Sequence variants of an antibody Fv against a C-type lysozyme inhibitor domain

The target is a C-type lysozyme inhibitor domain-containing protein from Rhizobiaceae: MIRRLRVIAGLVAFAAPAMPAMAEDVPTAVYKCDGGSTFTVRFENDTAYVSFPDGKTYDLPVAISGDGFRYEADGVELRGRGEDATLTVPGTAPLVCRAEDAD

Starting Fv, numbered sequentially along each chain: VH: EVQLVQSGAEVKKPGESLKISCKGSGYDFTEHWIGWVRQMPGKGLEWMGDIFPRDSDTYYSEKFKVQVTISADKSISTAYLQWSSLKASDTAMYYCARDGDSPYVGLVYWGQGTLVTVSS VL: DIVMTQTPLSLSVTPGQPASISCRSSQSLVAPIGKNVLHWYLQKPGQSPQLLIYEASKRFEGVPDRFSGSGSGTDFTLKISRVEAEDVGVYYCMQTAGSPHTFGQGTKVEIK

Here is the predicted structure of the unmutated complex.
């Protein structure tokens, strides 16, 4: 039988959006960068939550930008539009990246 | 008050170069995107590209990418659109426009336009 | 490029009557932050374009409340509840979700 009834599967019923609702309404992107680096971003509550595979994270509040997006704290900046993004961390070369399917 | 003031109308011949300007005032010029929009006579609006003056990060529509150069001089709060070799098909009105203050809200404040006429 | 398609391309409206303009995009305009990044502009005769609606439904400062926007994803509508003489001009939708940014073809609105 078809999976259109995924909804049957242990809905949340609400459950706190902590789990499944986040997946449905929380925009998430995986970026693959020149040089081979990769990171994941979750966009929630005017904040970009950047996560690297090695466990490093950055929580970047939204910054002024009327074209595309920009998130910035303490010299760390995530800026992008469409599928492109650049992550700048002080003391390192900027990471030039493209989104993969967020899946 | 945010204002964008563009350079005056130009009459040029094919093959000539041209650089038109857009001076921003009333805001922090370095923290907002400036976009360029073409409108050919009797036609609609076409986004050409934009620039973030703080670091000169620049995007182009593919159609215009090799046709024009977008630049900025933040010391005088001015953005530029330039051609190295004009064609008759470049005859159009060119607008500059500044983005808004919220993510993804582009092209909020517009210059008055610069009419460029290229004729042989 | 995201193609923006406006319908109709021309409207002739009796003053005081409603008008409705459709804009459809070839791709979803939901940005990574979860917003529909579709904007509406009016270009009055001889003038620069002016912003009316941003983020599909938000009215820009100073824009009369007879203008409203709606829609999501790929299908958007601008409505003018009662057209007035100063509403004459060409209306454009524009997306800023992708690069390059793109406009619809425009809808010319005239008074009968």
């Amino acid at each position: 039988m078809i999976r259109r009834l995924r909804v049957i599967a242990g809905l949340v019923a609400f459950a706190a959006p902590a789990m499944p609702a986040m997946a449905e309404d929380v925009p998430t992107a995986v970026y693959k960068c020149d040089g081979g680096s990769t990171f994941t971003v979750r966009f929630e509550n005017d904040t970009a939550y950047v996560s690297f595979p090695d466990g490093k994270t950055y929580d970047l509040p939204v910054a002024i930008s009327g074209d595309g997006f920009r998130y910035e704290a303490d010299g760390v900046e995530l800026r992008g539009r469409g599928e492109d993004a650049t992550l700048t961390v002080p003391g390192t070369a900027p990471l030039v990246c493209r989104a993969e399917d967020a899946d | 008050e945010v204002q964008l003031v563009q350079s005056g109308a130009e009459v040029k011949k094919p093959g000539e170069s041209l650089k038109i300007s857009c001076k921003g005032s009333g805001y922090d010029f370095t923290e907002h995107w400036i976009g360029w929009v073409r409108q050919m006579p009797g036609k609609g609006l076409e986004w050409m590209g934009d620039i973030f003056p703080r670091d000169s990060d620049t995007y182009y529509s593919e159609k215009f990418k090799v046709q024009v150069t977008i630049s900025a001089d933040k010391s005088i709060s001015t953005a530029y659109l330039q051609w190295s070799s004009l064609k008759a098909s470049d005859t159009a009105m060119y607008y500059c426009a500044r983005d808004g203050d919220s993510p993804y809200v582009g092209l909020v404040y517009w210059g008055q336009g610069t009419l460029v006429t290229v004729s042989s | 490029d995201i193609v923006m398609t406006q319908t109709p391309l021309s409207l002739s409206v009796t003053p005081g009557q409603p008008a409705s303009i459709s804009c459809r995009s070839s791709q979803s305009l939901v940005a990574p932050i979860g917003k529909n990044v579709l904007h509406w502009y009016l270009q009055k005769p001889g003038q620069s374009p002016q912003l009316l609606i941003y983020e599909a439904s938000k009215r820009f400062e100073g824009v009369p409340d007879r203008f409203s926007g709606s829609g999501s994803g790929t299908d958007f509508t601008l409505k003018i509840s009662r057209v007035e003489a100063e509403d004459v001009g060409v209306y454009y939708c524009m997306q800023t979700a992708g690069s390059p940014h793109t406009f619809g073809q425009g809808t010319k609105v005239e008074i009968k």

Nothing here is measured in a laboratory; a model predicts the structures, and its assessment of the interface decides each outcome.

The first variant, heavy R54->K, ranks higher than the starting design and becomes the parent sequence. The arginine forms a salt bridge with target E77 but lies near target R70 and R79, whereas the lysine is close only to R70. Reduced repulsion in CDR-H2 may outweigh the lost bridge.

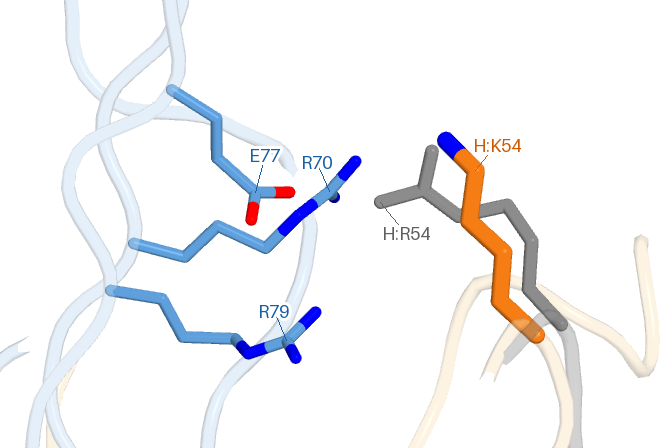
Heavy R54->K with target R70, E77 and R79; the old side chain is gray, the new one orange and the target residues blue. Throughout, dashed lines are the polar contacts of just the one model drawn; the description keeps to bonds found in a majority of the models.

With light P32->I, I33->L and S99->T, predicted affinity increases, and all three are carried forward. In CDR-L1, I32 rests against target F43, which proline only grazed, while L33 keeps target F43 and F69 but loses Y71. In CDR-L3, T99 packs against target R81. Fuller nonpolar packing plausibly helps, although no replacement is isolated.

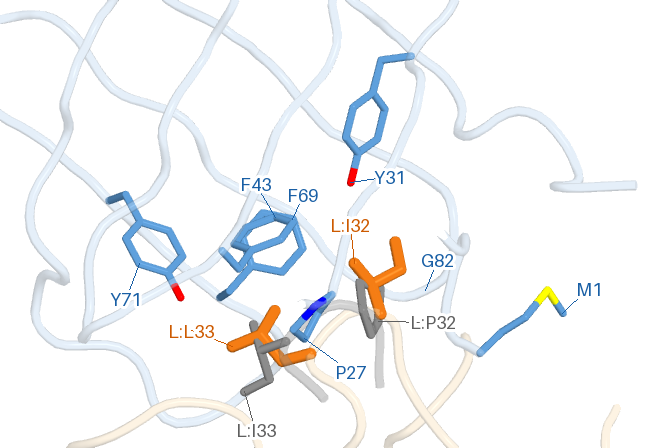
Light P32->I and I33->L with target F43, F69 and Y71.

Heavy Y59->T leaves the ranking essentially unchanged and is not retained. Threonine hydrogen-bonds to target R81, which the tyrosine only brushes, so an added hydrogen bond need not improve a design.

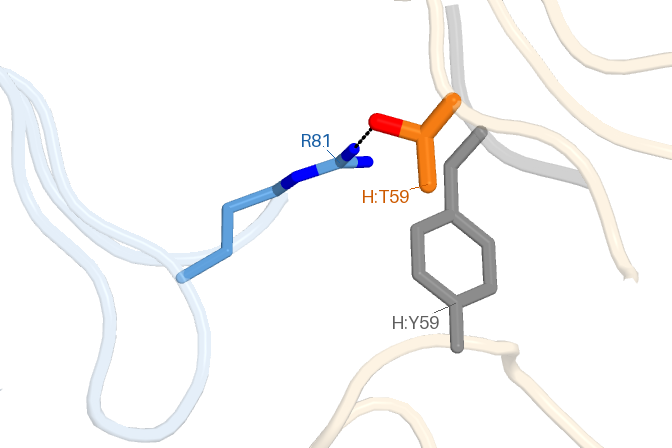
Heavy Y59->T with target R81.

Heavy P103->G and Y104->P with light V30->A are strongly disfavored by the calculation, and no reliable pose emerges. In the parent CDR-H3, P103 lies against target V62 and F69, and Y104 makes backbone hydrogen bonds with target G66 and G68; light V30 has no steady contact. Glycine adds flexibility and proline lacks an amide hydrogen, so the backbone pairing may be disrupted.

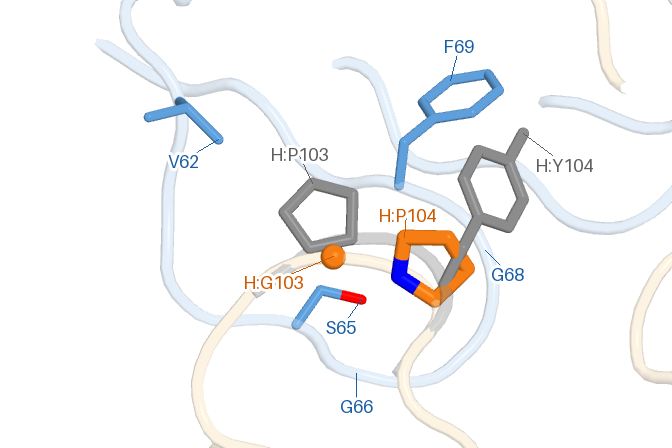
Heavy P103->G and Y104->P, laid onto the parent pose, with target V62, G66, G68 and F69.

A variant carrying light A31->F, L33->W and H101->N ranks far lower, and the model cannot place it confidently. Light A31 has no regular partner, but L33 meets target F43 and F69, and light H101 hydrogen-bonds to target D67. Crowding by two large rings or loss of the histidine could be responsible.

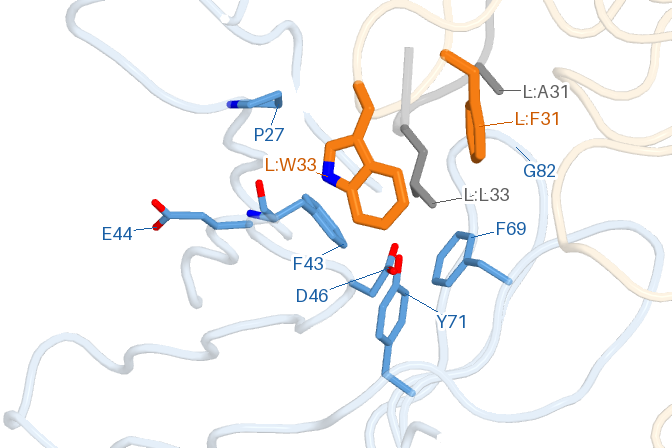
Light L33->W and A31->F with target F43, F69 and Y71.

The combination of light A31->S, I32->P and L33->Q is predicted to bind worse. Light P32 and Q33 preserve the contacts with the target's aromatic rings, and light S31 stays unengaged, but heavy E31 and D55 lose their salt bridges to target R70 and R79. A polar glutamine may also suit the phenylalanines less well than leucine does.

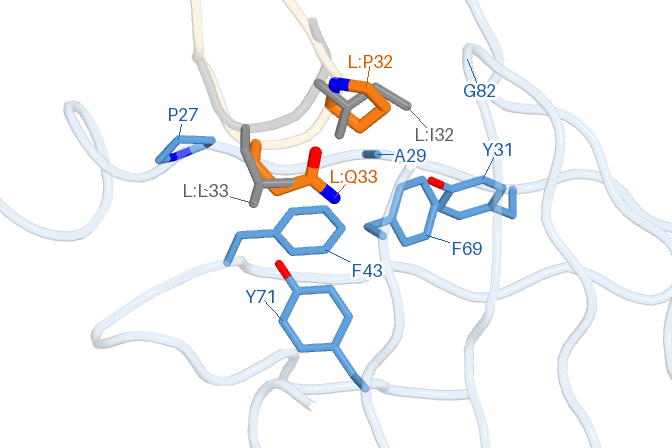
Light I32->P and L33->Q with target F43, F69 and Y71.

Heavy D99->G makes the Fv much less likely to bind, by the model, and leaves its placement uncertain. This CDR-H3 aspartate sits against target G66 and D67 and hydrogen-bonds to their backbone. Because the replacement is made alone, it suggests that D99 anchors this target loop.

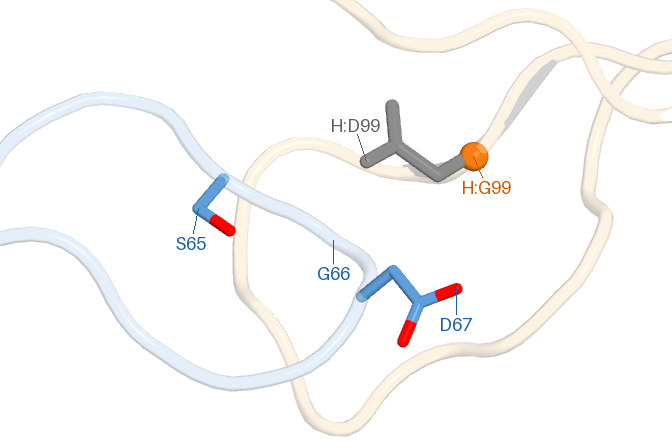
Heavy D99->G, laid onto the parent pose, with target S65, G66 and D67.

Together, heavy K54->Y, D57->Q and P103->M and light G34->V rank lower. Heavy Q57 trades a salt bridge with target R79 for a hydrogen bond, heavy M103 gives up the packing against target V62 and F69, and neither heavy Y54 nor light V34 finds a steady partner. The pose shifts, and heavy D99 and G100 lose hydrogen bonds to target G66, so the cost may be spread over several sites.

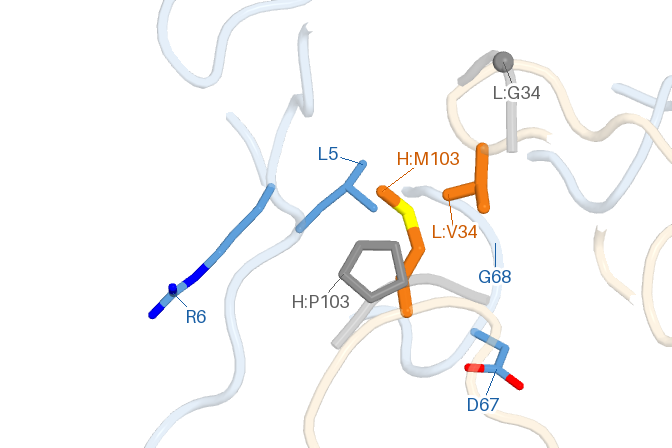
Heavy P103->M and light G34->V, with the parent laid onto the new pose, and target L5, R6, D67 and G68.

For heavy E31->N and S102->K with light I32->P and L33->Y, predicted affinity decreases. The heavy replacements remove a salt bridge to target R70 and a backbone hydrogen bond to target S65, respectively. Light P32 only skims target F43, and light Y33 keeps that ring but loses target F69. Both polar and nonpolar losses probably contribute.

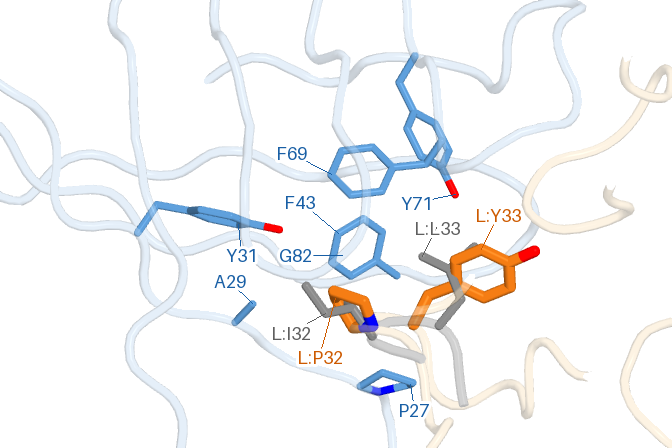
Light I32->P and L33->Y with target Y31, F43 and F69.

Heavy W33->Y and V105->L with light V30->W are disfavored by the calculation. Heavy Y33 still packs against target D67 and R81, and light W30 makes no lasting contact. Heavy positions 105 and 106 both lose backbone hydrogen bonds to target G66, which may point to a disturbed CDR-H3.

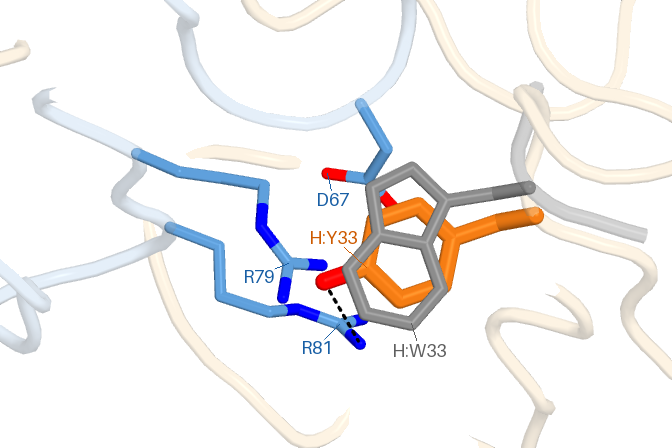
Heavy W33->Y with target D67, R79 and R81.

An Fv with heavy D57->E and P103->R and light I32->P and L33->Q is predicted to bind far worse, with no dependable pose. The replacements affect a salt bridge to target R79 and packing against target V62, F43 and F69. Placing arginine and glutamine at that nonpolar surface is one plausible cause.

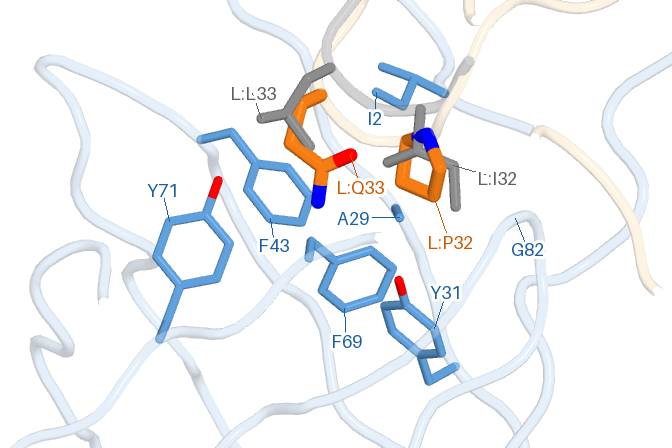
Light I32->P and L33->Q with target Y31, F43, F69 and Y71.

Heavy F52->A and S102->Q with light V30->A rank far lower, and the complex is poorly defined. In the parent sequence, heavy F52 lies against target R79 and heavy S102 pairs with the backbone of target S65, while light V30 is unengaged. Aromatic rings are good partners for arginine, so losing F52 may matter, but its effect is not separated from the others.

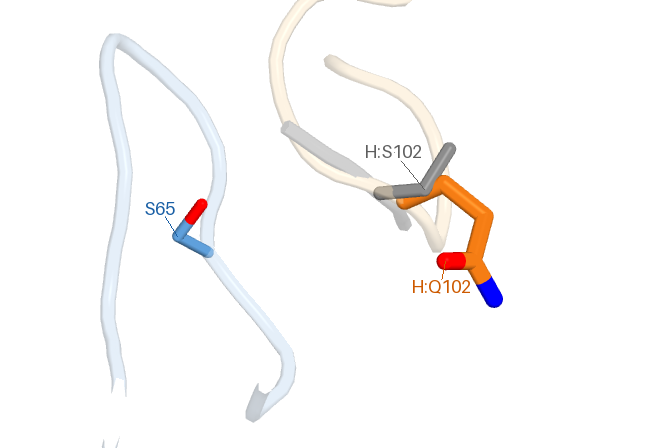
Heavy S102->Q with target S65.

With heavy D101->F and light I32->F and T96->K, predicted affinity decreases sharply and the model settles on no clear arrangement. Heavy D101 and light T96 only graze the target loop spanning I64 to D67, and light I32 contacts target F43. The larger side chains may not fit, but the contacts do not identify a cause.

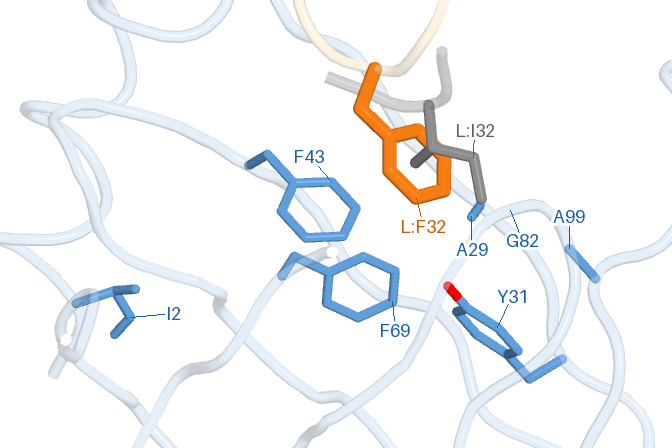
Light I32->F with target A29, Y31, F43 and F69.

Heavy D55->E is less likely to bind, by the model. Although the charge is conserved, the longer side chain loses the salt bridge to target R79, as does heavy D57. Heavy E31 switches from target R70 to R79, and heavy D99 loses its hydrogen bond to target G66. Side-chain length appears to matter here.

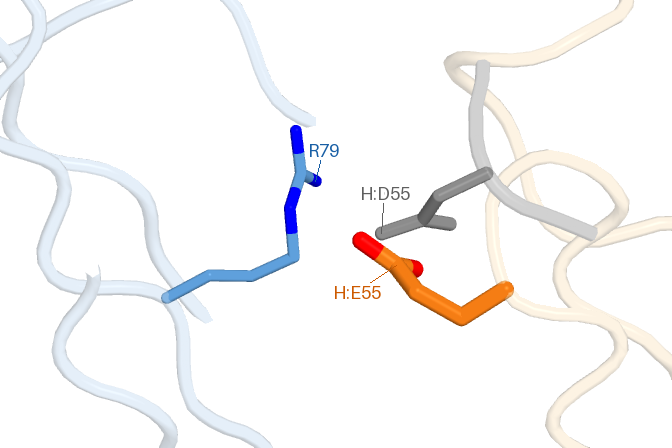
Heavy D55->E with target R79.

Heavy D99->S is strongly disfavored by the calculation and yields no trustworthy pose. Serine can form hydrogen bonds but, like glycine, does not substitute for aspartate. The backbone of target G66 and D67 probably needs the reach or charge of the carboxylate.

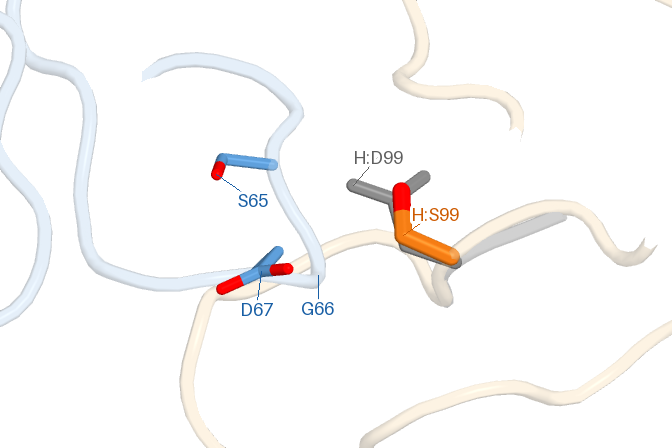
Heavy D99->S, laid onto the parent pose, with target S65, G66 and D67.

The variant with heavy S102->R and G106->A and light G98->S and P100->V ranks far higher and becomes the parent sequence. Heavy R102 keeps the backbone bond to target S65, while heavy A106 exchanges a backbone bond to target G66 for packing against target D67. Light S98 brushes target G82 and E83, and light V100, like the proline, has no steady contact. Elsewhere, heavy Y59 settles against target R81, heavy E31 and K54 move from target R70 toward R79, and E31 replaces heavy D55 in the salt bridge there. The loops may seat better overall, but no single contact explains so large a gain.

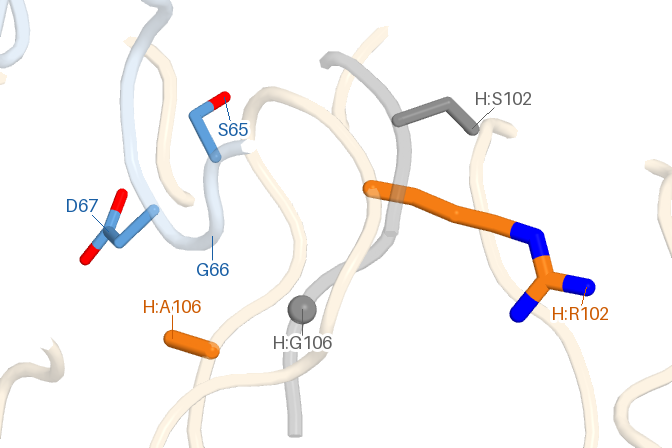
Heavy S102->R and G106->A with target S65, G66 and D67.

Heavy R102->K with light I32->P, S98->G and T99->S is predicted to bind much worse. Heavy K102 retains the bond to target S65, and light G98 remains peripheral. Light P32 loses isoleucine's packing against target A29, F43 and F69, and light S99 makes hydrogen bonds but lacks threonine's packing against target R81, G82 and D84. Reduced light-chain packing is the likeliest explanation.

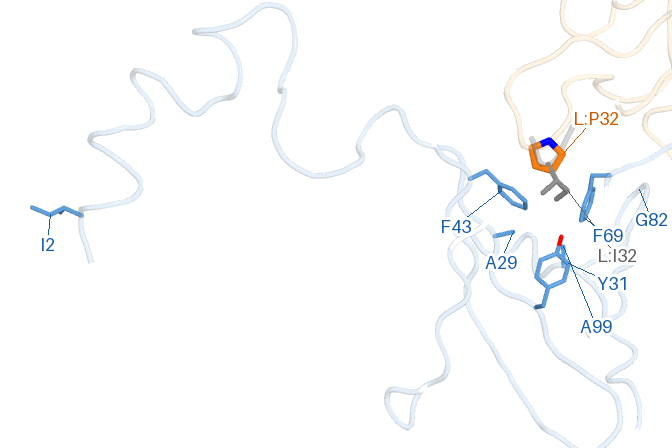
Light I32->P with target A29, F43 and F69.

The best design overall carries heavy R54->K, S102->R and G106->A and light P32->I, I33->L, G98->S, S99->T and P100->V. It ranks far higher than the start and has a confidently predicted interface.

Its sequence is: VH: EVQLVQSGAEVKKPGESLKISCKGSGYDFTEHWIGWVRQMPGKGLEWMGDIFPKDSDTYYSEKFKVQVTISADKSISTAYLQWSSLKASDTAMYYCARDGDRPYVALVYWGQGTLVTVSS VL: DIVMTQTPLSLSVTPGQPASISCRSSQSLVAILGKNVLHWYLQKPGQSPQLLIYEASKRFEGVPDRFSGSGSGTDFTLKISRVEAEDVGVYYCMQTASTVHTFGQGTKVEIK

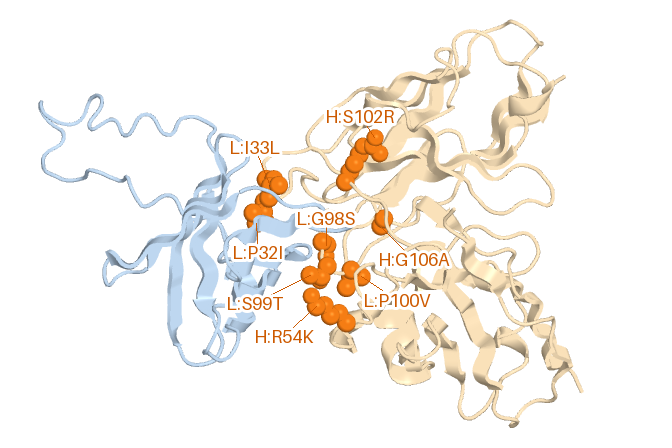
The final complex, with the target pale blue, the Fv pale orange and side chains that differ from the start as orange spheres.

The predictions favor a binder that engages three parts of this target. At the target loop from S65 to G68, they favor aspartate at heavy 99 and a CDR-H3 whose backbone can pair through positions 102 and 104, with A106 packing alongside. At target F43, F69 and Y71, they favor aliphatic residues, isoleucine and leucine, at light 32 and 33. Around target R79 and R81, the favored design uses acids at heavy 31 and 50, aromatic rings at heavy 33, 52 and 59, and light T99 and H101.

Single replacements argue against shortening heavy D99 or lengthening heavy D55, and for lysine over arginine at heavy 54. The predictions also disfavor proline at light 32, polar or bulky aromatic residues at light 33, and replacement of heavy P103, although that evidence comes only from combined changes.